# Redesigning a minibinder against ribosomal protein bL25

The target was large ribosomal subunit protein bL25 from Clostridiaceae.

Target sequence: MQIEARLREKISKTENHRLRKQGRLPAVIYGLNKQNFNIEVAMADVFEVLKHDGPHAVVDLNVNGAHENAIIKDIQRDPIDGKVLHIDFERIEGNKKVHTKVPINFTGEEYLKSRGLLIQKEISYVEVDAPADRIPKNITIDVSSITGSYKVTLKDVEIAEEIAIDLPENATIAQIYYYKEQVEQDTKEVQSE

Starting binder: SEMIEEIKELLKEMMEKHEGADFEELYYLFDKILKSFGIEPYNDPESKYLLSYFVKLFQEFNQ

The predicted pose of the binder on its target:
């Protein structure tokens, strides 16, 4: 996904506020032993990337017509209202391994509820080492076929061989358990049959 | 299309109703409007056109 960027010549708090009022964000690009650039990027492009590809997306930065492959390394947000203030981009080579965070997404949760099951999500992202062009937007775990108490671990994750997940194999990603079992102990739901 | 022109009118009304809102707040509302019309793919020509229109409106209203 491409983000249009412009080199900045004037760097100050006043200029940063002006940029944000105009629908642009201050940012920096660094890495690969190349010169660091202070840039400005369109908020529209950033928000589309965040919506579709997530907070650690691999992007094509077009800096004054020069293309750079980069990953979103960090997003600085206002601690009060959570709005984006600044973005760090790190240059990457497409085949080179990078270390990043990938969010976990669960599908089929509606089927758990209909079976009297609840899901307790313990981990919302995993750290991975993978080639930059093979990093997924998220790791999807389908729980639609689970019919009883179940500990979701890495064995439930289907992912390409070249992607190394930095999580112990037996670590609990999520716990699925009977809602009725807890209700039975507290409210004697079984006795109401 | 008629759907596109309806969306553009809703975006104008949104801009008028939310004086003083910043870009991120308005982008959230823009996204909700598009989703209400079933427009989700951001690479779709209609989605890209409407995003450009939204940015143009934002610039016009903040001049």
């Amino acid at each position: 996904m491409q983000i249009e960027a412009r080199l900045r010549e004037k760097i100050s708090k006043t200029e940063n506020h002006r940029l944000r009022k105009q629908g642009r964000l201050p940012a920096v690009i660094y890495g690969l032993n190349k010169q660091n650039f202070n840039i400005e990027v369109a908020m529209a492009d950033v928000f589309e990337v965040l919506k579709h590809d997530g907070p650690h997306a691999v992007v094509d930065l077009n800096v004054n017509g020069a293309h750079e492959n980069a990953i979103i390394k960090d997003i600085q947000r206002d601690p009060i209202d959570g709005k984006v203030l600044h973005i760090d981009f790190e240059r990457i080579e497409g085949n080179k391994k990078v270390h990043t965070k990938v969010p976990i997404n669960f599908t089929g949760e509606e089927y758990l509820k209909s079976r009297g099951l609840l899901i307790q999500k313990e981990i919302s992202y995993v750290e991975v080492d993978a080639p930059a062009d093979r990093i997924p937007k998220n790791i999807t775990i389908d729980v639609s076929s689970i019919t009883g108490s179940y500990k979701v671990t890495l064995k439930d994750v289907e992912i390409a061989e070249e992607i190394a997940i930095d999580l112990p194999e037996n670590a609990t990603i999520a716990q699925i358990y009977y809602y009725k079992e807890q209700v039975e102990q507290d409210t004697k739901e079984v006795q109401s049959e | 299309s008629e759907m596109i022109e309806e969306i553009k009118e809703l975006l104008k009304e949104m801009m008028e109703k939310h004086e003083g809102a910043d870009f991120e707040e308005l982008y959230y509302l823009f996204d909700k409007i598009l989703k209400s019309f079933g427009i989700e793919p951001y690479n779709d020509p209609e989605s890209k056109y409407l995003l450009s229109y939204f940015v143009k409106l934002f610039q016009e209203f903040n001049q």

Every structure and binding effect described here was computed, and none was measured.

## Helix 2 and the following loop

Step 1, E25D with Y42A, gave a better predicted binder, which became the parent. On binder helix 2, the shorter Asp25 kept the salt bridge to target Lys83 but no longer packed against it. In the binder's loop, Tyr42 had lain against target Met1 and His52, whereas alanine reached only His52. Lost packing did not obviously explain a gain, and neither replacement could be credited alone.

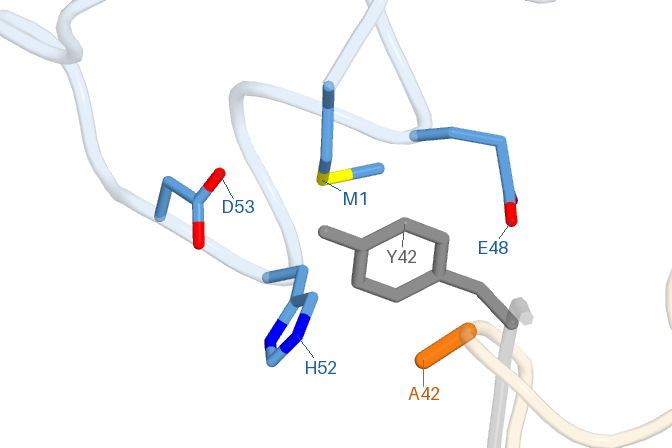
Y42A near target Met1, Glu48, His52 and Asp53, with the old side chain gray, the new one orange and target residues blue. Here and below, any dashes link polar atoms that lie close in one sampled model; some don't hold up in repeat predictions, and the text doesn't count them.

Step 2, D25E with D31L, produced a much poorer predicted binder that could not be placed reliably on the target. Glu25 merely restored the starting residue, so suspicion fell on Leu31, which could not replace the aspartate's salt bridge to target Lys51.

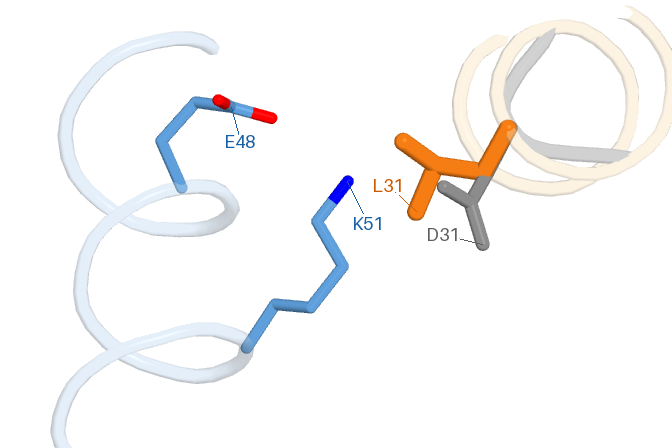
D31L, overlaid on the parent's pose, near target Glu48 and Lys51.

In step 3, A42R and S47Y also made a much poorer predicted binder, with no dependable pose. Binder Ala42 had touched target His52, while Ser47 on helix 3 had no lasting partner. Both replacements added bulk, but the contacts left the cause open.

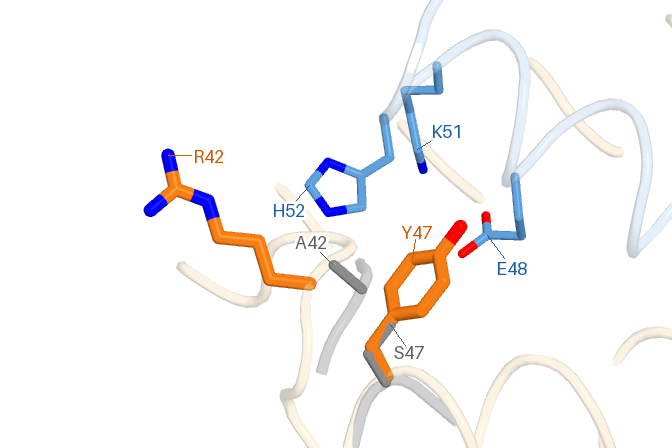
A42R and S47Y, overlaid on the parent's pose, near target Glu48, Lys51 and His52.

## Around target Phe47 and Lys83

Step 4 paired F23P with P41E and was a much poorer predicted binder, its placement uncertain. Binder Phe23 had rested on a largely nonpolar patch of target Gly23, Met43, Ala44 and Phe47, whereas Pro41 only grazed target Glu48. Losing the aromatic ring seemed the likelier cause.

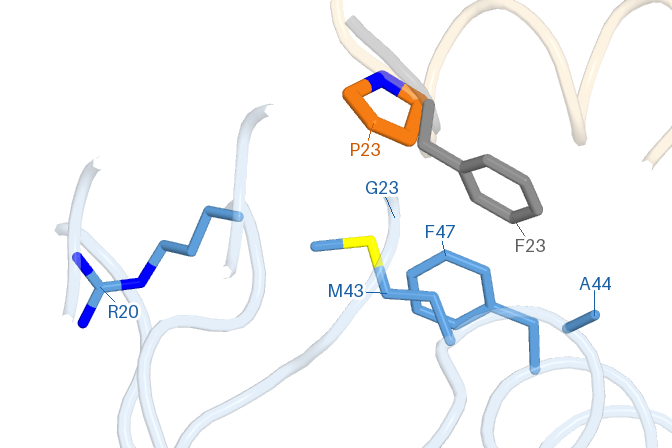
F23P, overlaid on the parent's pose, by target Gly23, Met43, Ala44 and Phe47.

D22E and F23Y, in step 5, yielded a far poorer predicted binder without a convincing pose. Both replacements were conservative, but the longer acid may have disturbed binder Asp22's salt bridge to target Lys83, or the tyrosine hydroxyl may have been hard to bury in the nonpolar patch.

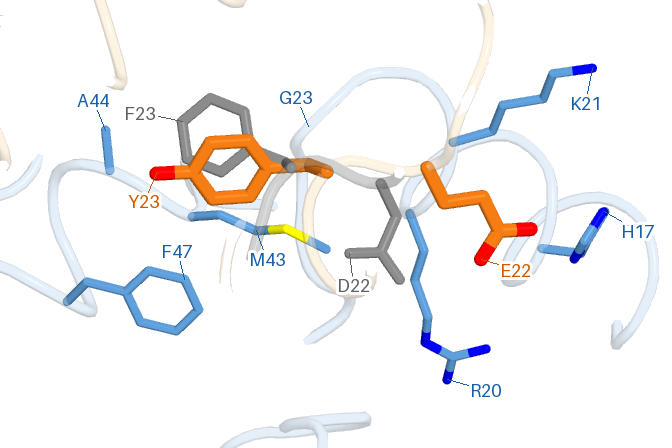
F23Y and D22E with target residues including Arg20, Lys21, Met43 and Phe47.

Step 6 combined D25L and F58I, giving a much poorer predicted binder whose position was unresolved. Leucine removed a salt bridge to target Lys83, and isoleucine replaced a helix 3 ring that had leaned on target Lys21 and Gln22. Either loss could have mattered.

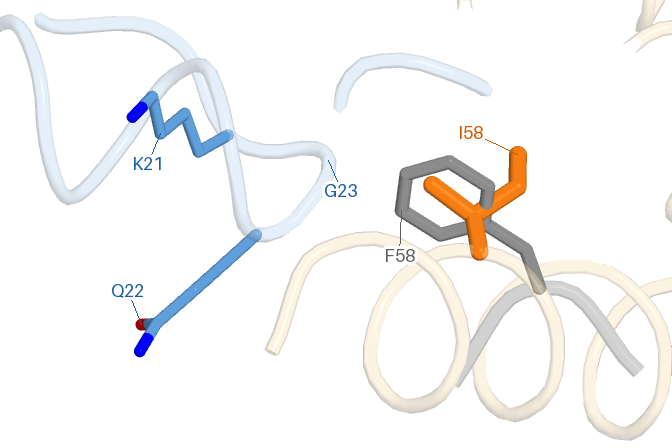
F58I beside target Lys21, Gln22 and Gly23.

With E24Q and A42R, step 7 was a better predicted binder and became the parent. Binder Gln24 kept the glutamate's packing on target Phe47 and Lys83 and its hydrogen bond to the Val84 backbone, and also reached Met43. A neutral amide plausibly suited that greasy neighborhood. Binder Arg42 stayed on target His52, regained Met1 and formed a salt bridge with Asp53. These gains apparently outweighed the packing lost between binder Tyr27 and target Glu48, and binder Leu51 and target Ala44.

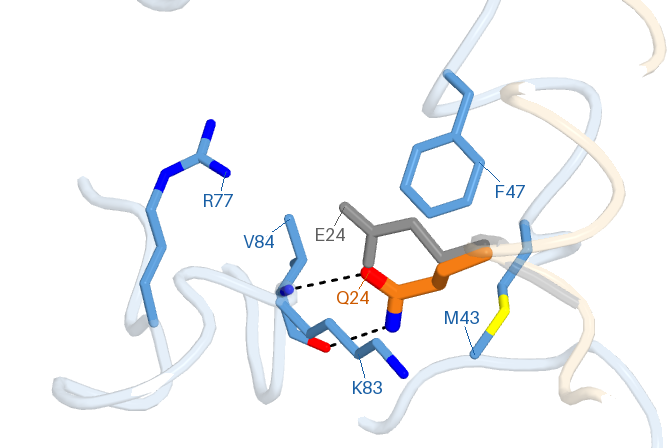
E24Q among target Met43, Phe47, Arg77, Lys83 and Val84.

## Facing target Glu48, Lys51 and His52

Step 8, D31S with S47Y, gave a much poorer predicted binder. Ser31 reduced the salt bridge with target Lys51 to a hydrogen bond. Binder Tyr47 packed against and hydrogen-bonded to target Glu48, while binder Pro41 and Phe58 picked up target His52 and Lys21, respectively. The additions seemingly could not repay the lost charge pair.

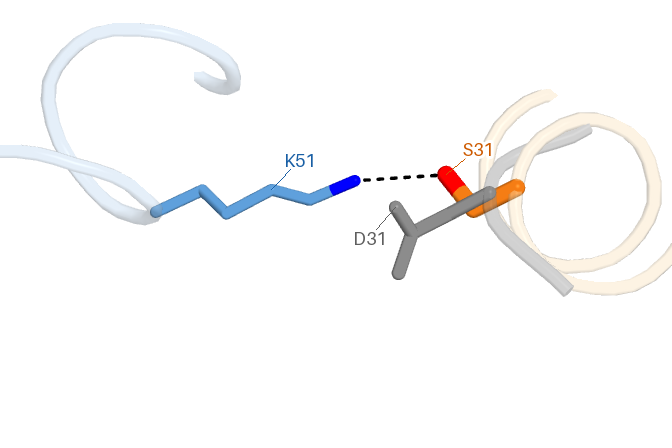
D31S beside target Lys51.

D31S with N43F, in step 9, was likewise a far poorer predicted binder, this time lacking a credible pose. Binder Asn43 had made no steady contact, so the shared loss of Asp31's bridge to target Lys51 was the simplest explanation.

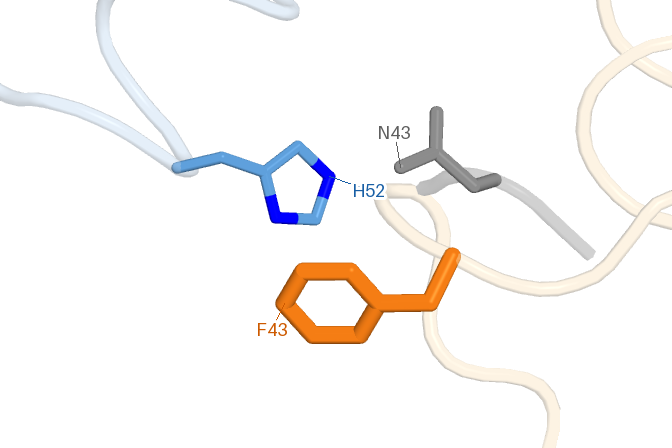
N43F, overlaid on the parent's pose, near target His52.

Step 10 joined N43F and S47Y and was about as good a predicted binder as the parent, which was retained. At these previously idle binder positions, Phe43 brushed target Pro103 and Tyr47 again packed and hydrogen-bonded with target Glu48. Their tolerance together pointed to D31S as the liability in the preceding steps.

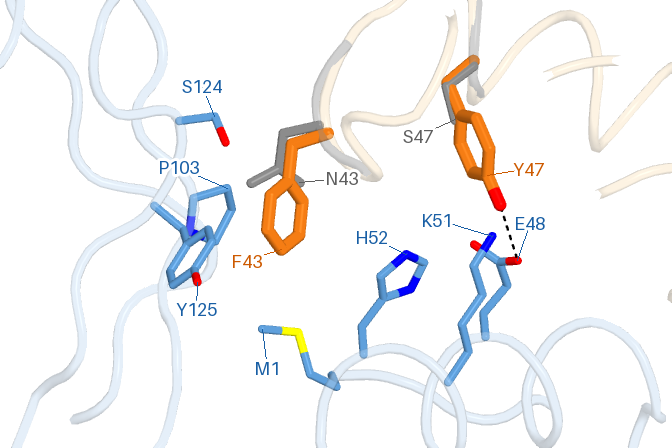
S47Y and N43F, with the parent overlaid on the new pose, near target Glu48, Lys51, His52 and Pro103.

In step 11, R42I and L51Q made a much poorer predicted binder with no settled placement. Isoleucine could not reproduce the arginine's salt bridge to target Asp53, and glutamine put a polar group where binder Leu51 had packed against target Glu48. Their effects could not be separated.

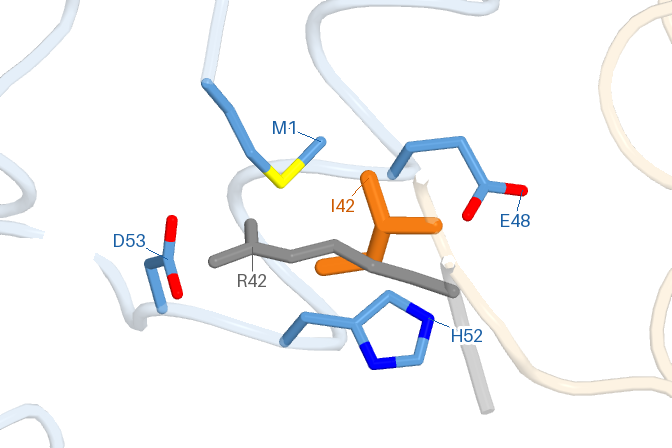
R42I near target Met1, Glu48, His52 and Asp53.

## Across the interface, from target Lys83 to Asp53

Step 12, Q24E with R42K, was a poorer predicted binder. Glu24 kept the backbone hydrogen bond to target Val84 but lost Met43. Binder Lys42 held only target His52, giving up Met1 and Asp53, which suggested that positive charge could not substitute for arginine's reach and broad guanidinium group.

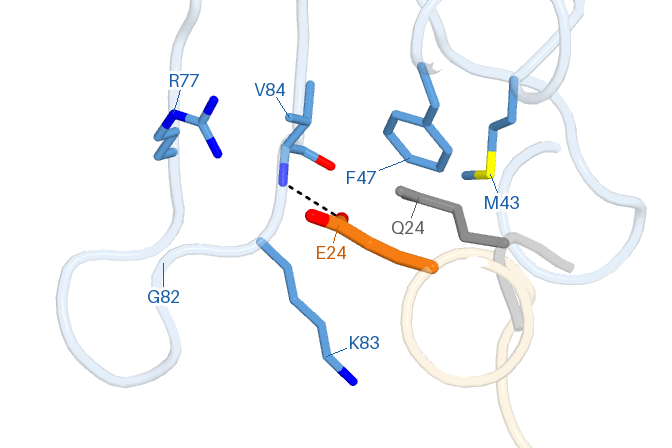
Q24E among target Met43, Phe47, Lys83 and Val84.

D25W and E40H left step 13 a much poorer predicted binder. Trp25 lost the salt bridge to target Lys83 and found no stable alternative, while binder position 40 only skimmed target His52 before and after. The missing acid at 25 was the likelier cost.

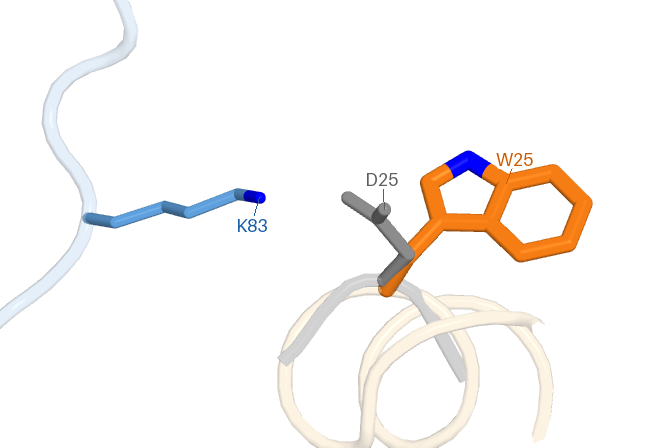
D25W beside target Lys83.

Step 14 brought Q24F and R42I, and a far poorer predicted binder that could not be positioned with confidence. Phenylalanine's side chain could not hydrogen-bond to the backbone of target Val84, and isoleucine again removed the partner of target Asp53. Added hydrophobicity seemed a poor exchange for specific polar contacts.

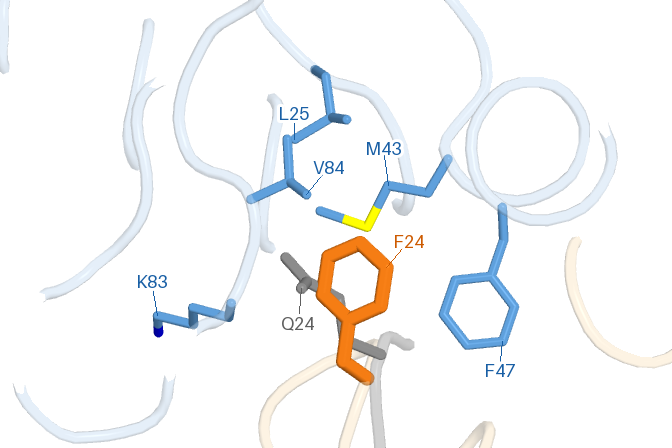
Q24F among target Leu25, Met43, Phe47, Lys83 and Val84.

F23M with L51Q, in step 15, gave a much poorer predicted binder and no trustworthy pose. Flexible methionine may have covered the patch around target Phe47 less well than a flat ring, although replacing binder Leu51, beside target Glu48, could also have been responsible.

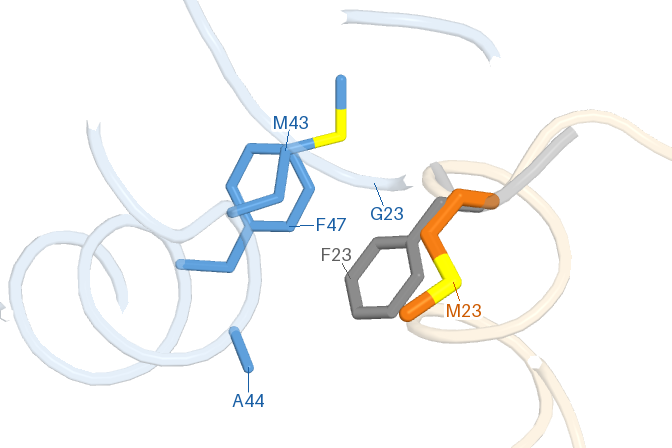
F23M, overlaid on the parent's pose, by target Gly23, Met43, Ala44 and Phe47.

Step 16, F23Y with D31W, was also a far poorer predicted binder of uncertain orientation. It repeated earlier suspected liabilities, a hydroxyl at the target's nonpolar patch and no acid opposite target Lys51, without distinguishing between them.

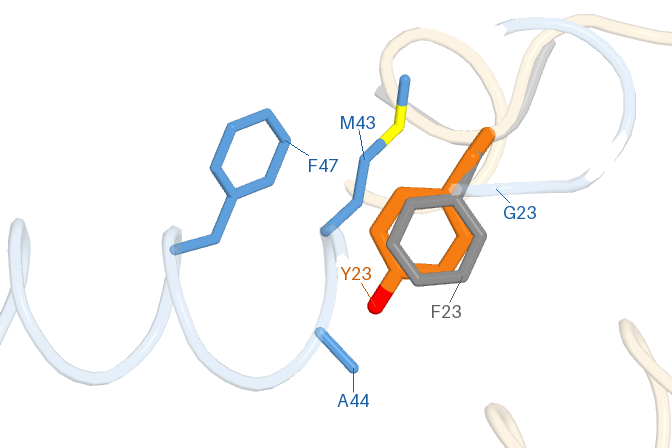
F23Y against target Gly23, Met43, Ala44 and Phe47.

## The periphery and helix 3

In step 17, E6K and P41D produced a better predicted binder, and both were carried forward. Neither binder position, on helix 1 and in the loop respectively, touched the target steadily before or after, so the contacts did not explain the gain.

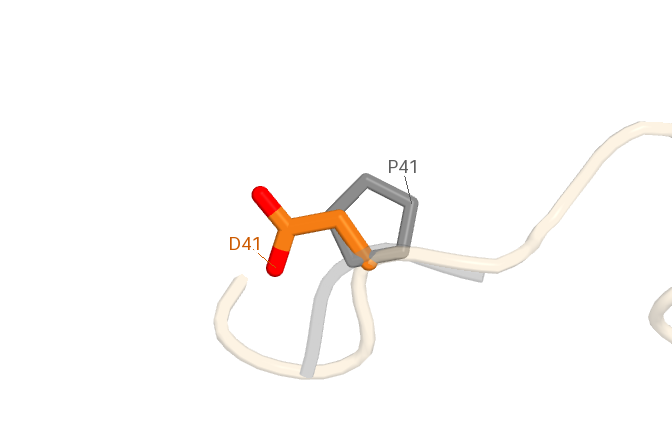
P41D, with no target residue close enough to be drawn.

Step 18, Y28I with S47Y, gave a better predicted binder and was kept. Binder position 28 had no persistent target contact with either side chain. Unlike the serine, Tyr47 packed on target Glu48 and hydrogen-bonded to Glu48, Lys51 and His52. That wider network may have helped, but S47Y had accompanied no gain in steps 3, 8 or 10, so any benefit probably depended on surrounding replacements such as Y28I or P41D.

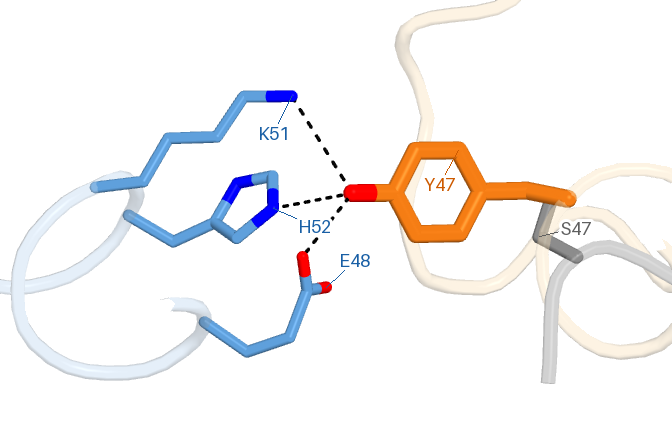
S47Y with target Glu48, Lys51 and His52.

## The whole interface

The best design came from step 18 and was a far better predicted binder than the start, with a confidently modelled interface. It carried E6K, E24Q, E25D, Y28I, P41D, Y42R and S47Y.

Final binder: SEMIEKIKELLKEMMEKHEGADFQDLYILFDKILKSFGIEDRNDPEYKYLLSYFVKLFQEFNQ

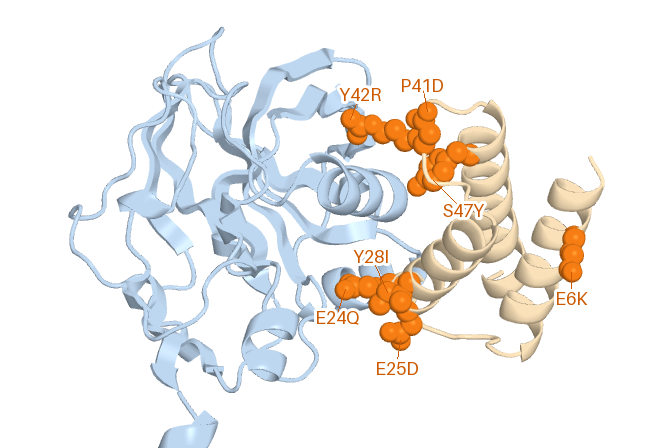
The final complex, with the target pale blue, the binder pale orange and side chains that differ from the start as orange spheres.

The predictions favored a binder with phenylalanine at 23 on the target's Met43, Ala44 and Phe47 patch, and glutamine at 24 bonded to the backbone of target Val84. They favored acids opposite the target's lysines, with Asp22 and Asp25 facing Lys83 and Asp31 facing Lys51. Arginine at 42, reaching target Asp53, and tyrosine at 47, beside target Glu48, were favored only in some combinations. Binder Tyr27 and Leu51 on target Glu48, and Phe58 on target Gln22 and Gly23, completed the surface, though Tyr27 was never varied.

With the caveat that replacements always came in pairs, the predictions argued against removing the acids at 25 or 31, exchanging Phe23 even for a similar residue, or trading the polar contacts at 24 and 42 for hydrophobic bulk.